Nanobody substitutions against a PqqD family protein

The target is a PqqD family protein from Streptomycetaceae, or possibly one domain of it. Its site combines a stretch of beta strand, a neighboring helix and the arginine-rich end of the chain.

Target sequence: MLTVAPGVHHAHVGGQTAILNVGTGRWVMLDPAASRIWQAIVLRGGVEGLAEEIAIPSGADTAAVHRAIGAAVNGMVDRGLLTDPGALRVRRPWRRKGGGR

Starting nanobody sequence: QVQLVESGGGLVQAGGSLRLSCAASRSIDGLLEMGWYRQAPGKQRELVADISFVNILEYADSVKGRFTIARDNAKNTAYLQMNSLKPEDTAVYYCNAEVFGGREKDLWGQGTQVTVSS

Modelled complex:
Amino acid sequence: MLTVAPGVHHAHVGGQTAILNVGTGRWVMLDPAASRIWQAIVLRGGVEGLAEEIAIPSGADTAAVHRAIGAAVNGMVDRGLLTDPGALRVRRPWRRKGGGR
Amino acid sequence: QVQLVESGGGLVQAGGSLRLSCAASRSIDGLLEMGWYRQAPGKQRELVADISFVNILEYADSVKGRFTIARDNAKNTAYLQMNSLKPEDTAVYYCNAEVFGGREKDLWGQGTQVTVSS
């Protein structure tokens, strides 16, 4: 079950989502497609069935939509926007340190 | 080996604009994100902006609303439009790309100087 992480605030504006992570001092902007994923997580705790909900009415490839959703969710977790007690989080050092000295 | 090539830096007056480009020397398999970091003298390198494969955009609070990141998938190129530049934006700007899987690792450009005069 995915939930919004502590210190993360969000608002839906003009079909997009703006997210502020107070802990990192960073803003994340989601376009309409990623906003739909975010809203499903906030309302339902996950993305079960979402790929089919998107793909079937639009005629899109369901497997491709599954992969896009997975990539978006991983991106949200990696940025500290979501927490899942059963999931491993991968932190990316380059976001906190340059590749150098 | 894939290299990132930055361009578009330089000297500009406060209130002015610059557009940075970062192009991969060849196609990058498994590209996940492209972004920009900056480092001013005596300071730690900090994230400026990042765009993921699925168009999740991330900005430092200090540039939100003034800078815009975009990507051209066909050209493997990221662009950073920097508007309303301030002297505190003066730094070396480094392009970064993150690649999924295997032996390919985070890629960094050599950096481009941006200097904003009052």

Residues are numbered sequentially along each chain, without an antibody numbering scheme. The target's strand region covers Gly25 to Leu30, and its helix presents Ala71, Ala72 and Arg79. Every structure here is computed, and every verdict on binding is a prediction drawn from a modeled interface, not a measurement. Each trial alters the baseline, the best design so far, and all substitutions are in the binder.

In the binder's CDR2, Glu58 forms salt bridges with target Arg26 and Arg79 and rests against Val28, while Tyr59 makes a backbone hydrogen bond to target Trp27 and contacts Met29. Does p.Glu58Arg + p.Tyr59Arg give a better, worse or equivalent binder? A far worse one, by prediction. The variant cannot be placed reliably on the target. Added positive charge probably repels the target's arginines, though the two substitutions cannot be judged separately.

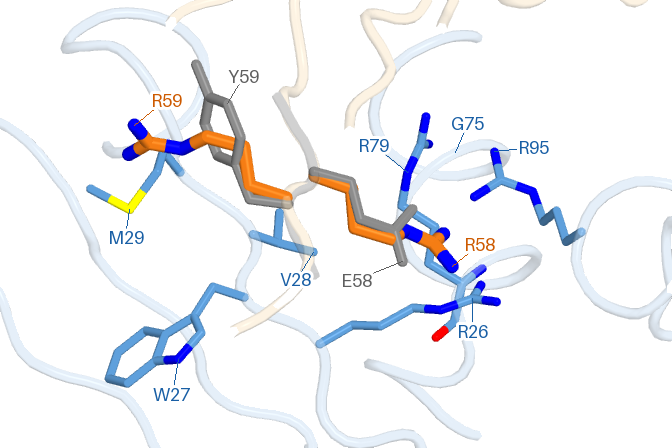
The p.Glu58Arg + p.Tyr59Arg variant laid onto the earlier pose, with old side chains gray, new ones orange and target residues, including Arg26, Trp27, Met29 and Arg79, blue. Each close-up shows one of several predicted models, with close polar atoms joined by dashes; the text follows the consensus of the predictions, so the two can differ.

Binder Ile56, also in CDR2, nestles against target Leu30, Ala72 and Arg79. Is p.Ile56Val beneficial, detrimental or neutral? It is predicted to be strongly detrimental, and no dependable pose emerges. Valine is just one carbon shorter, which suggests that this largely hydrophobic spot between strand and helix needs to be filled closely.

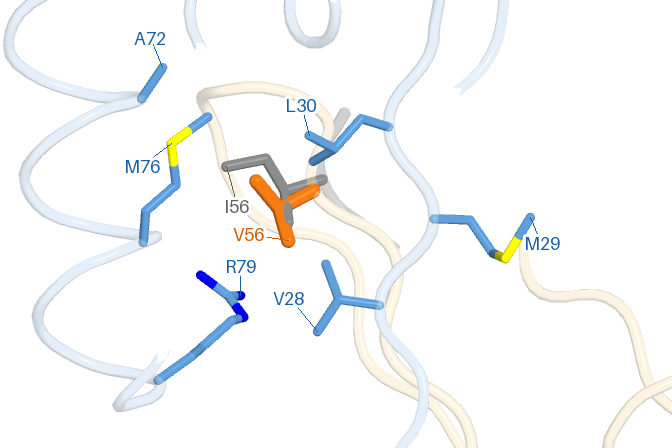
The p.Ile56Val variant laid onto the earlier pose, near target Leu30, Ala72, Met76 and Arg79.

Binder Leu57 in CDR2 lies against target Met29 and shares a backbone hydrogen bond with it. Which way does p.Leu57Arg move binding? Sharply upward in the model, and this becomes the baseline. Arg57 keeps the backbone bond but gives up the packing, while binder Glu33 and Asp50 gain salt bridges to target Arg96. A polar side chain may suit this position better, although its own contacts do not explain the gain.

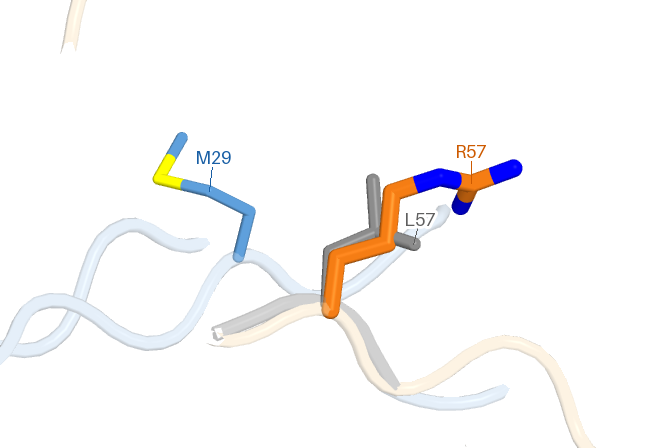
Close-up of p.Leu57Arg beside target Met29.

Binder Phe53 in CDR2 contacts target Ala71, and binder Glu98 in CDR3 forms a salt bridge with target Arg95. True or false: p.Phe53Leu + p.Glu98Asp would outperform the baseline? True, it is predicted to do so, and both substitutions are carried forward. Leu53 has no lasting contact with the target, and Asp98 only grazes target Lys97. The old contacts appear dispensable, but the source of the improvement is unclear, and neither substitution can claim it alone.

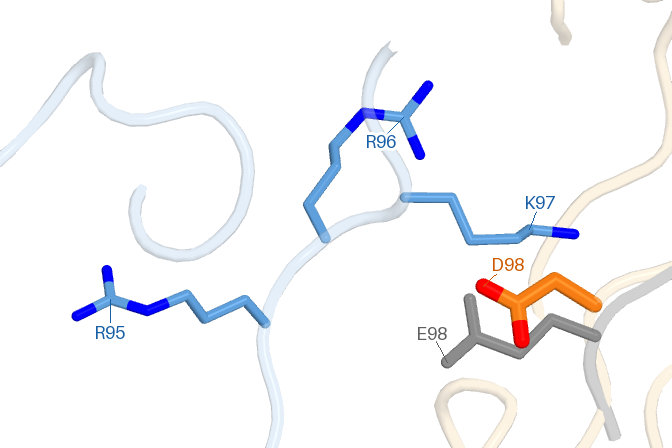
Close-up of p.Glu98Asp with target Arg95, Arg96 and Lys97.

Binder Glu33 in CDR1 forms a salt bridge with target Arg79. Is the p.Glu33Ile variant better, worse or equivalent? Its computed binding is much worse. Ile33 meets target Trp94 instead, binder Ile56 loses contact with Arg79, and binder Arg45 ends up near the like charge of target Arg101. A branched hydrophobic group may disturb the arrangement of this charged region.

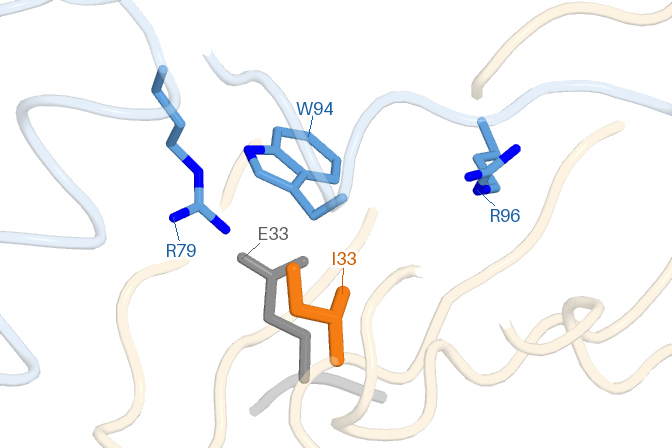
Close-up of p.Glu33Ile with target Arg79, Trp94 and Arg96.

Binder Asn55 in CDR2 brushes target Met29 and Asp31, while binder Glu58 bridges target Arg26 and Arg79. Which label suits p.Asn55Tyr + p.Glu58Gln: beneficial, detrimental or neutral? Detrimental, by a wide predicted margin, with no trustworthy placement. Glutamine has nearly the shape of glutamate but no charge for salt bridges. That loss is a plausible cause, as is the bulk of Tyr55.

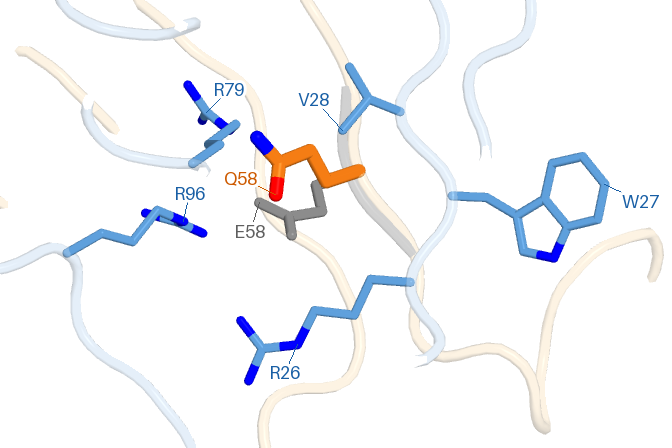
The p.Glu58Gln substitution, with the variant laid onto the earlier pose near target Arg26, Val28 and Arg79.

Binder Arg57 holds target Met29 through a backbone hydrogen bond. In which direction does p.Arg57Met shift binding? Steeply downward, the model predicts. Met57 keeps that bond and restores packing against Met29, and binder Asn55 gains a hydrogen bond to target Asp31. More contact does not help here. Like the original leucine, methionine trails arginine, suggesting a preference for polarity or positive charge.

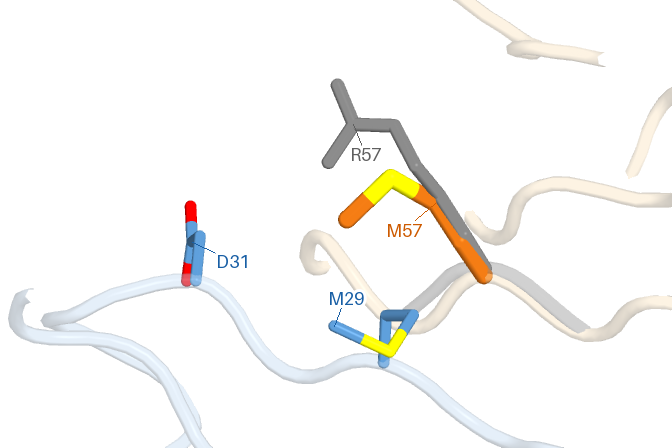
Close-up of p.Arg57Met with target Met29 and Asp31.

Binder Asp50 in CDR2 makes a salt bridge with target Arg79. True or false: p.Asp50Ile would beat the baseline? False, it is expected to fall far short. Ile50 makes only glancing contact with Arg79. The likely cost is that the arginine loses a charge partner and faces a nonpolar group instead.

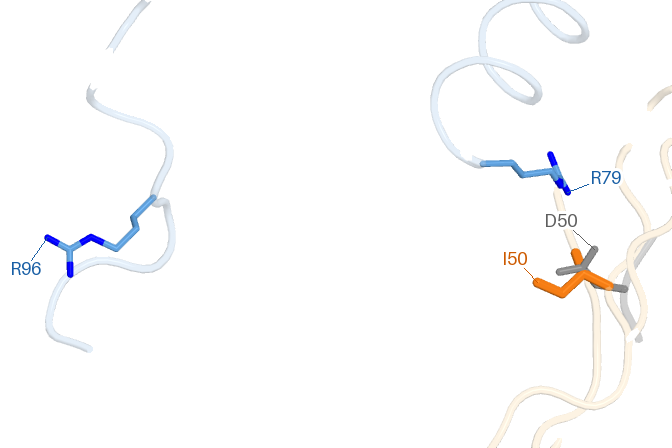
Close-up of p.Asp50Ile with target Arg79 and Arg96.

Binder Glu33 and Glu58 both pair with target Arg79, and Glu58 also pairs with target Arg26. Is p.Glu33His + p.Glu58Leu a better, worse or equivalent binder? It is modeled as far worse, and its position on the target is uncertain. Leucine could cover target Val28 but cannot balance an arginine's charge. That may account for the decline, though His33 could contribute.

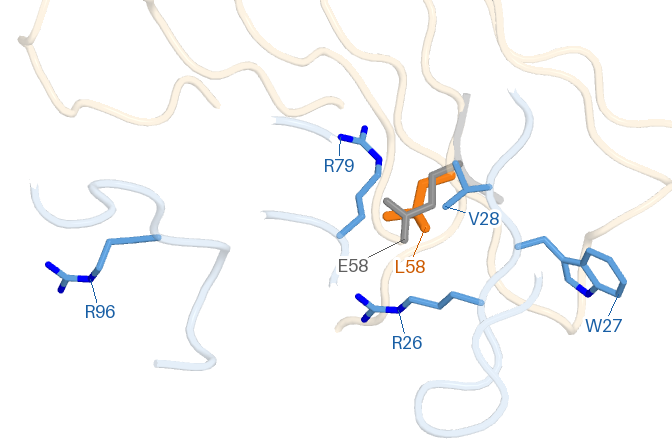
Close-up of p.Glu58Leu with target Arg26, Val28, Arg79 and Arg96.

In this baseline, binder Ile56 touches target Leu30, Ala72, Met76 and Arg79, while binder Gly102 in CDR3 has no persistent contact. Is p.Ile56Leu + p.Gly102Val beneficial, detrimental or neutral? Heavily detrimental in the prediction, which finds no reliable pose. Leucine matches isoleucine in size but branches differently, so it may fit poorly. Valine could also restrict a loop shape that glycine permits.

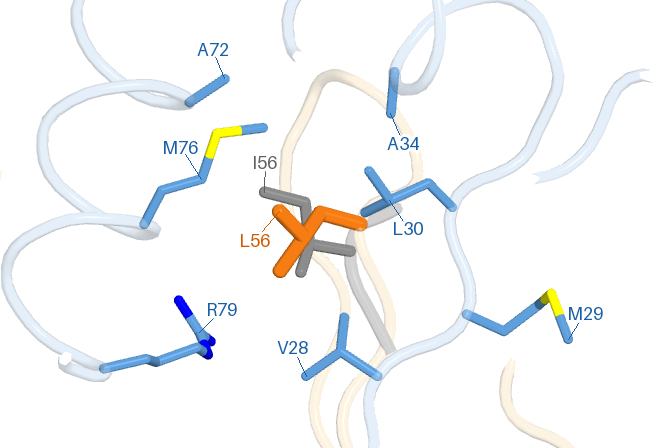
Close-up of p.Ile56Leu with target Leu30, Ala72, Met76 and Arg79.

Binder Glu58 lies against target Arg26, Val28 and Arg79, and binder Asp106 in CDR3 just reaches target Lys97. Where does p.Glu58Gly + p.Asp106Tyr take binding? Far downward, as computed. The pose shifts, leaving Gly58 in faint contact with Arg26, Trp27 and Val28. Tyr106 settles against target Arg96, and binder Ile56 reaches target Gly75. These gains probably cannot replace the salt bridges of Glu58, though the tyrosine's own effect is unknown.

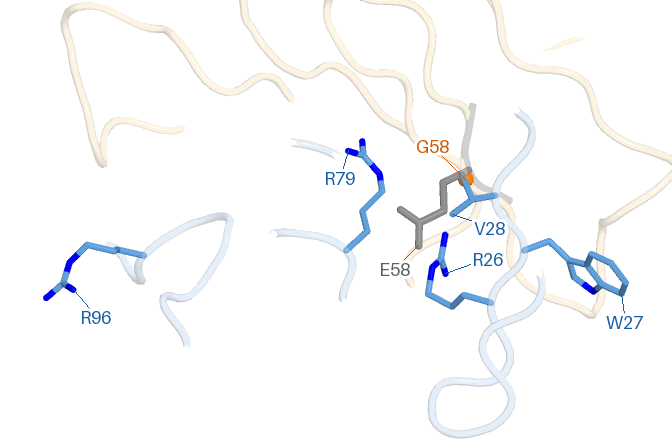
Close-up of p.Glu58Gly with target Arg26, Trp27, Val28 and Arg79.

Binder Glu58 offers its negative charge to target Arg26 and Arg79. True or false: p.Glu58Trp on its own would outperform the baseline? False, it is predicted to underperform badly, and no credible pose is found. Tryptophan can stack against arginine, but here it removes the charge and adds bulk. Every replacement tried at this position loses the carboxylate, the likeliest shared explanation.

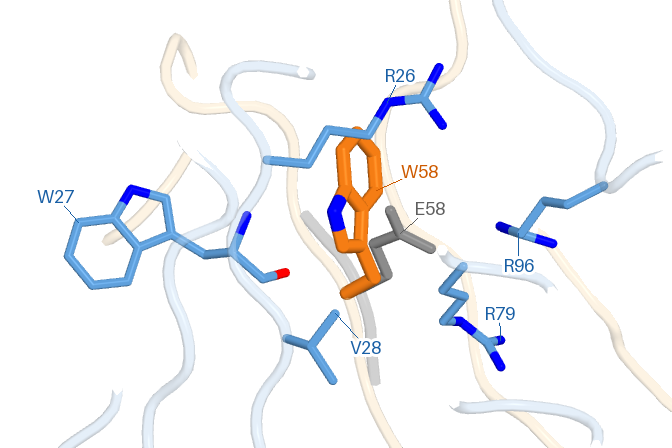
The p.Glu58Trp variant laid onto the earlier pose, near target Arg26, Val28, Arg79 and Arg96.

Binder Arg57 is bonded through its backbone to target Met29, while binder Gly101 in CDR3 makes no consistent contact. Does p.Arg57Trp + p.Gly101Leu bind better, worse or about the same? Much worse, according to the model, which cannot settle on a placement. This fits the poorer showing of hydrophobic residues at position 57, but losing a flexible glycine might also be responsible.

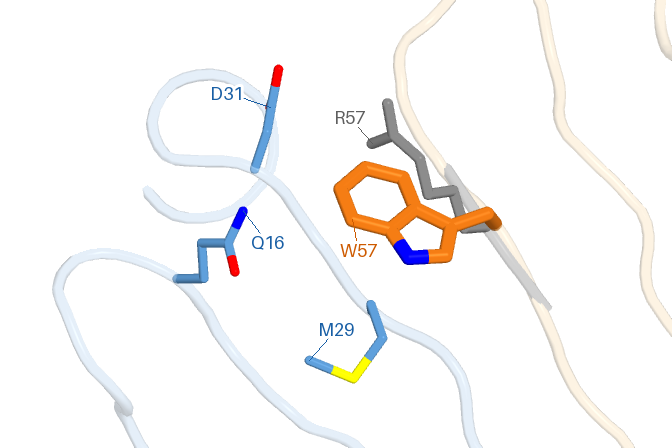
Close-up of p.Arg57Trp with target Gln16, Met29 and Asp31.

Binder Tyr59 pairs its backbone with target Trp27 and leans on Met29, while binder Asp98 lightly touches target Lys97. Would p.Tyr59Met + p.Asp98Thr count as beneficial, detrimental or neutral? The prediction is severely detrimental, without a well-defined pose. Flexible methionine may cover Met29 less well than a flat ring, and threonine removes an acid near the target's basic tail. Either could matter.

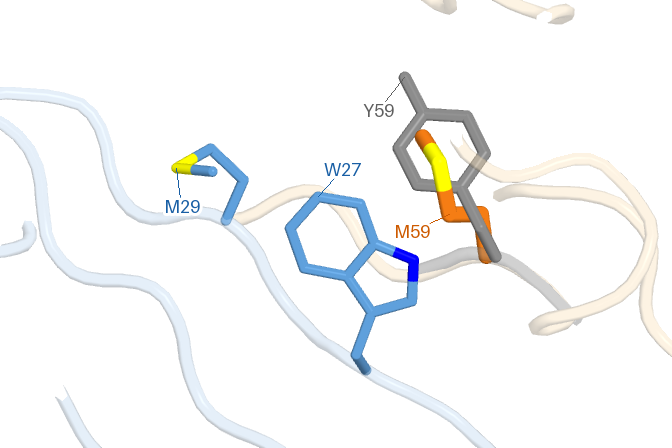
Close-up of p.Tyr59Met with target Trp27 and Met29.

Binder Tyr59 meets target Trp27 and Met29 with its backbone and its ring in place. What is the direction of change for p.Tyr59Trp alone? Strongly downward in predicted binding. Trp59 retains both the backbone bond and the packing on the target, so the contacts leave the drop unexplained. Tyrosine's particular size or its hydroxyl may matter, since aromatic character alone is not enough.

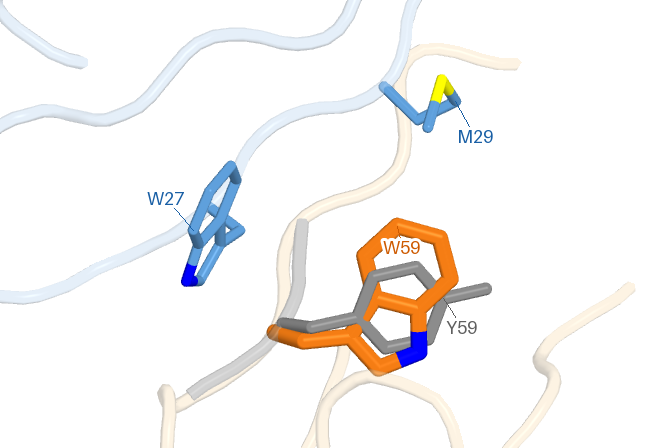
Close-up of p.Tyr59Trp with target Trp27 and Met29.

Binder Ile56 occupies the space among target Leu30, Ala72, Met76 and Arg79. True or false: p.Ile56Gly would surpass the baseline? False, its modeled binding is far poorer, and the complex has no dependable geometry. Glycine presumably leaves the space empty and loosens CDR2. Together with the valine and leucine variants, this points to a need for isoleucine's size and shape.

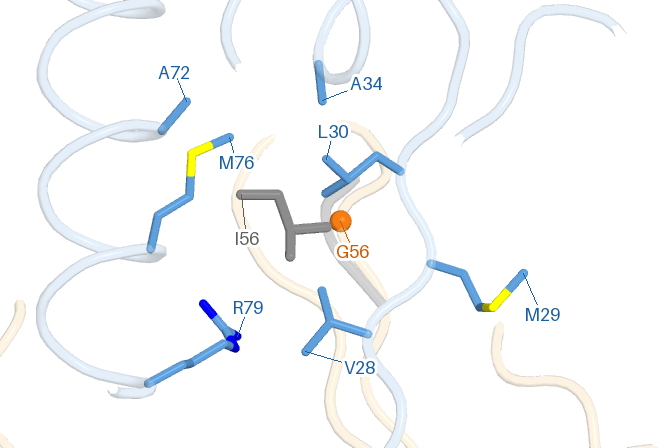
The p.Ile56Gly variant laid onto the earlier pose, near target Leu30, Ala72, Met76 and Arg79.

Binder Asn55 has only slight contact with target Met29 and Asp31. Does p.Asn55Arg make a better, worse or equivalent binder? A much worse one is predicted, with no convincing pose. Arginine might in principle pair with Asp31, but nothing shows that it does. As with tyrosine here, a large residue may crowd the site or upset the turn of CDR2.

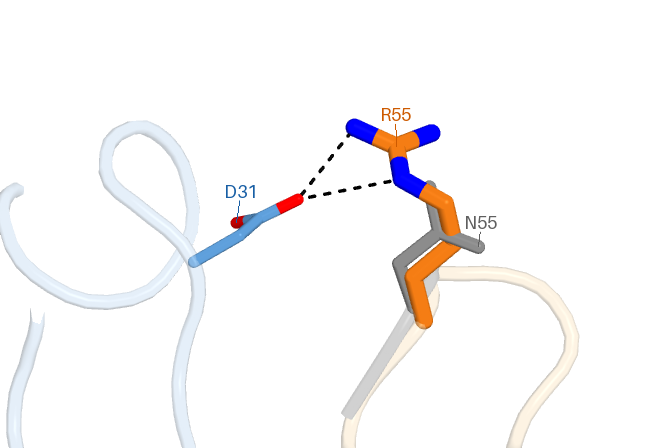
Close-up of p.Asn55Arg beside target Asp31.

Binder Glu33 is salt-bridged to target Arg79. Is p.Glu33Ser beneficial, detrimental or neutral? It is predicted to be beneficial and becomes the baseline. Ser33 only skims Arg79, and binder Ile56 gains contact with target Gly75. The salt bridge seems expendable, perhaps because binder Asp50 and Glu58 already serve that arginine. A small polar residue may ease crowding in a way that isoleucine and histidine would not.

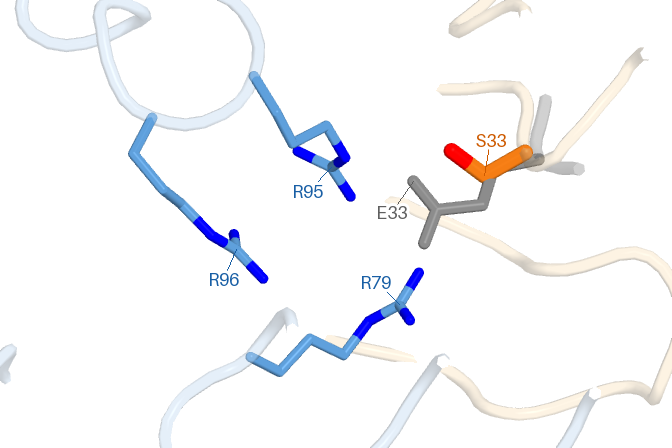
Close-up of p.Glu33Ser with target Arg79, Arg95 and Arg96.

The best design overall carries p.Glu33Ser + p.Phe53Leu + p.Leu57Arg + p.Glu98Asp. It is predicted to bind far better than the start, and its interface is modeled with confidence.

Final nanobody sequence: QVQLVESGGGLVQAGGSLRLSCAASRSIDGLLSMGWYRQAPGKQRELVADISLVNIREYADSVKGRFTIARDNAKNTAYLQMNSLKPEDTAVYYCNADVFGGREKDLWGQGTQVTVSS

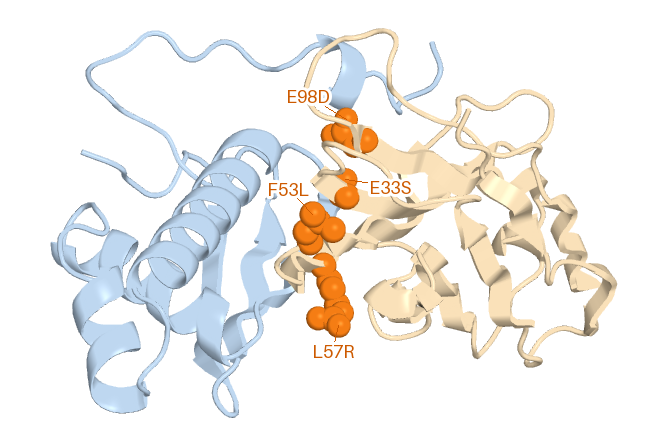
The whole final complex, with the target pale blue, the binder pale orange and side chains that differ from the start as orange spheres.

What does this target want from a binder? The predictions favor a CDR2 that runs along the target's strand, with backbone hydrogen bonds from binder Arg57 to target Met29 and from binder Tyr59 to target Trp27. The framework extends this surface: binder Asp61 bonds to target Gly25 and Trp27, Lys64 lies against Trp27 and Met29, and Leu47 meets Arg26. At the target's tail, binder Tyr37 contacts Gly98 and binder Gln44 bonds to Arg101. These framework positions remain untested.

Among binder side chains, the predictions favor Ile56 between strand and helix, beside Val54 on target Ala71 and Ala72. They favor acids at positions 50 and 58, where Asp50 pairs with target Arg79 and Glu58 finally pairs with target Arg26, Arg79 and Arg96. They also prefer tyrosine at 59, arginine at 57, compact asparagine at 55 and small, polar serine at 33. Leu53 and Asp98 are supported only as a pair.

The computed results argue against removing the acids at 50 or 58, reshaping Ile56 or Tyr59, enlarging position 55, or placing hydrophobic residues at 33 or 57. They also caution against judging a substitution by its contacts alone, since a variant can gain some and fare worse, or give up a salt bridge and improve.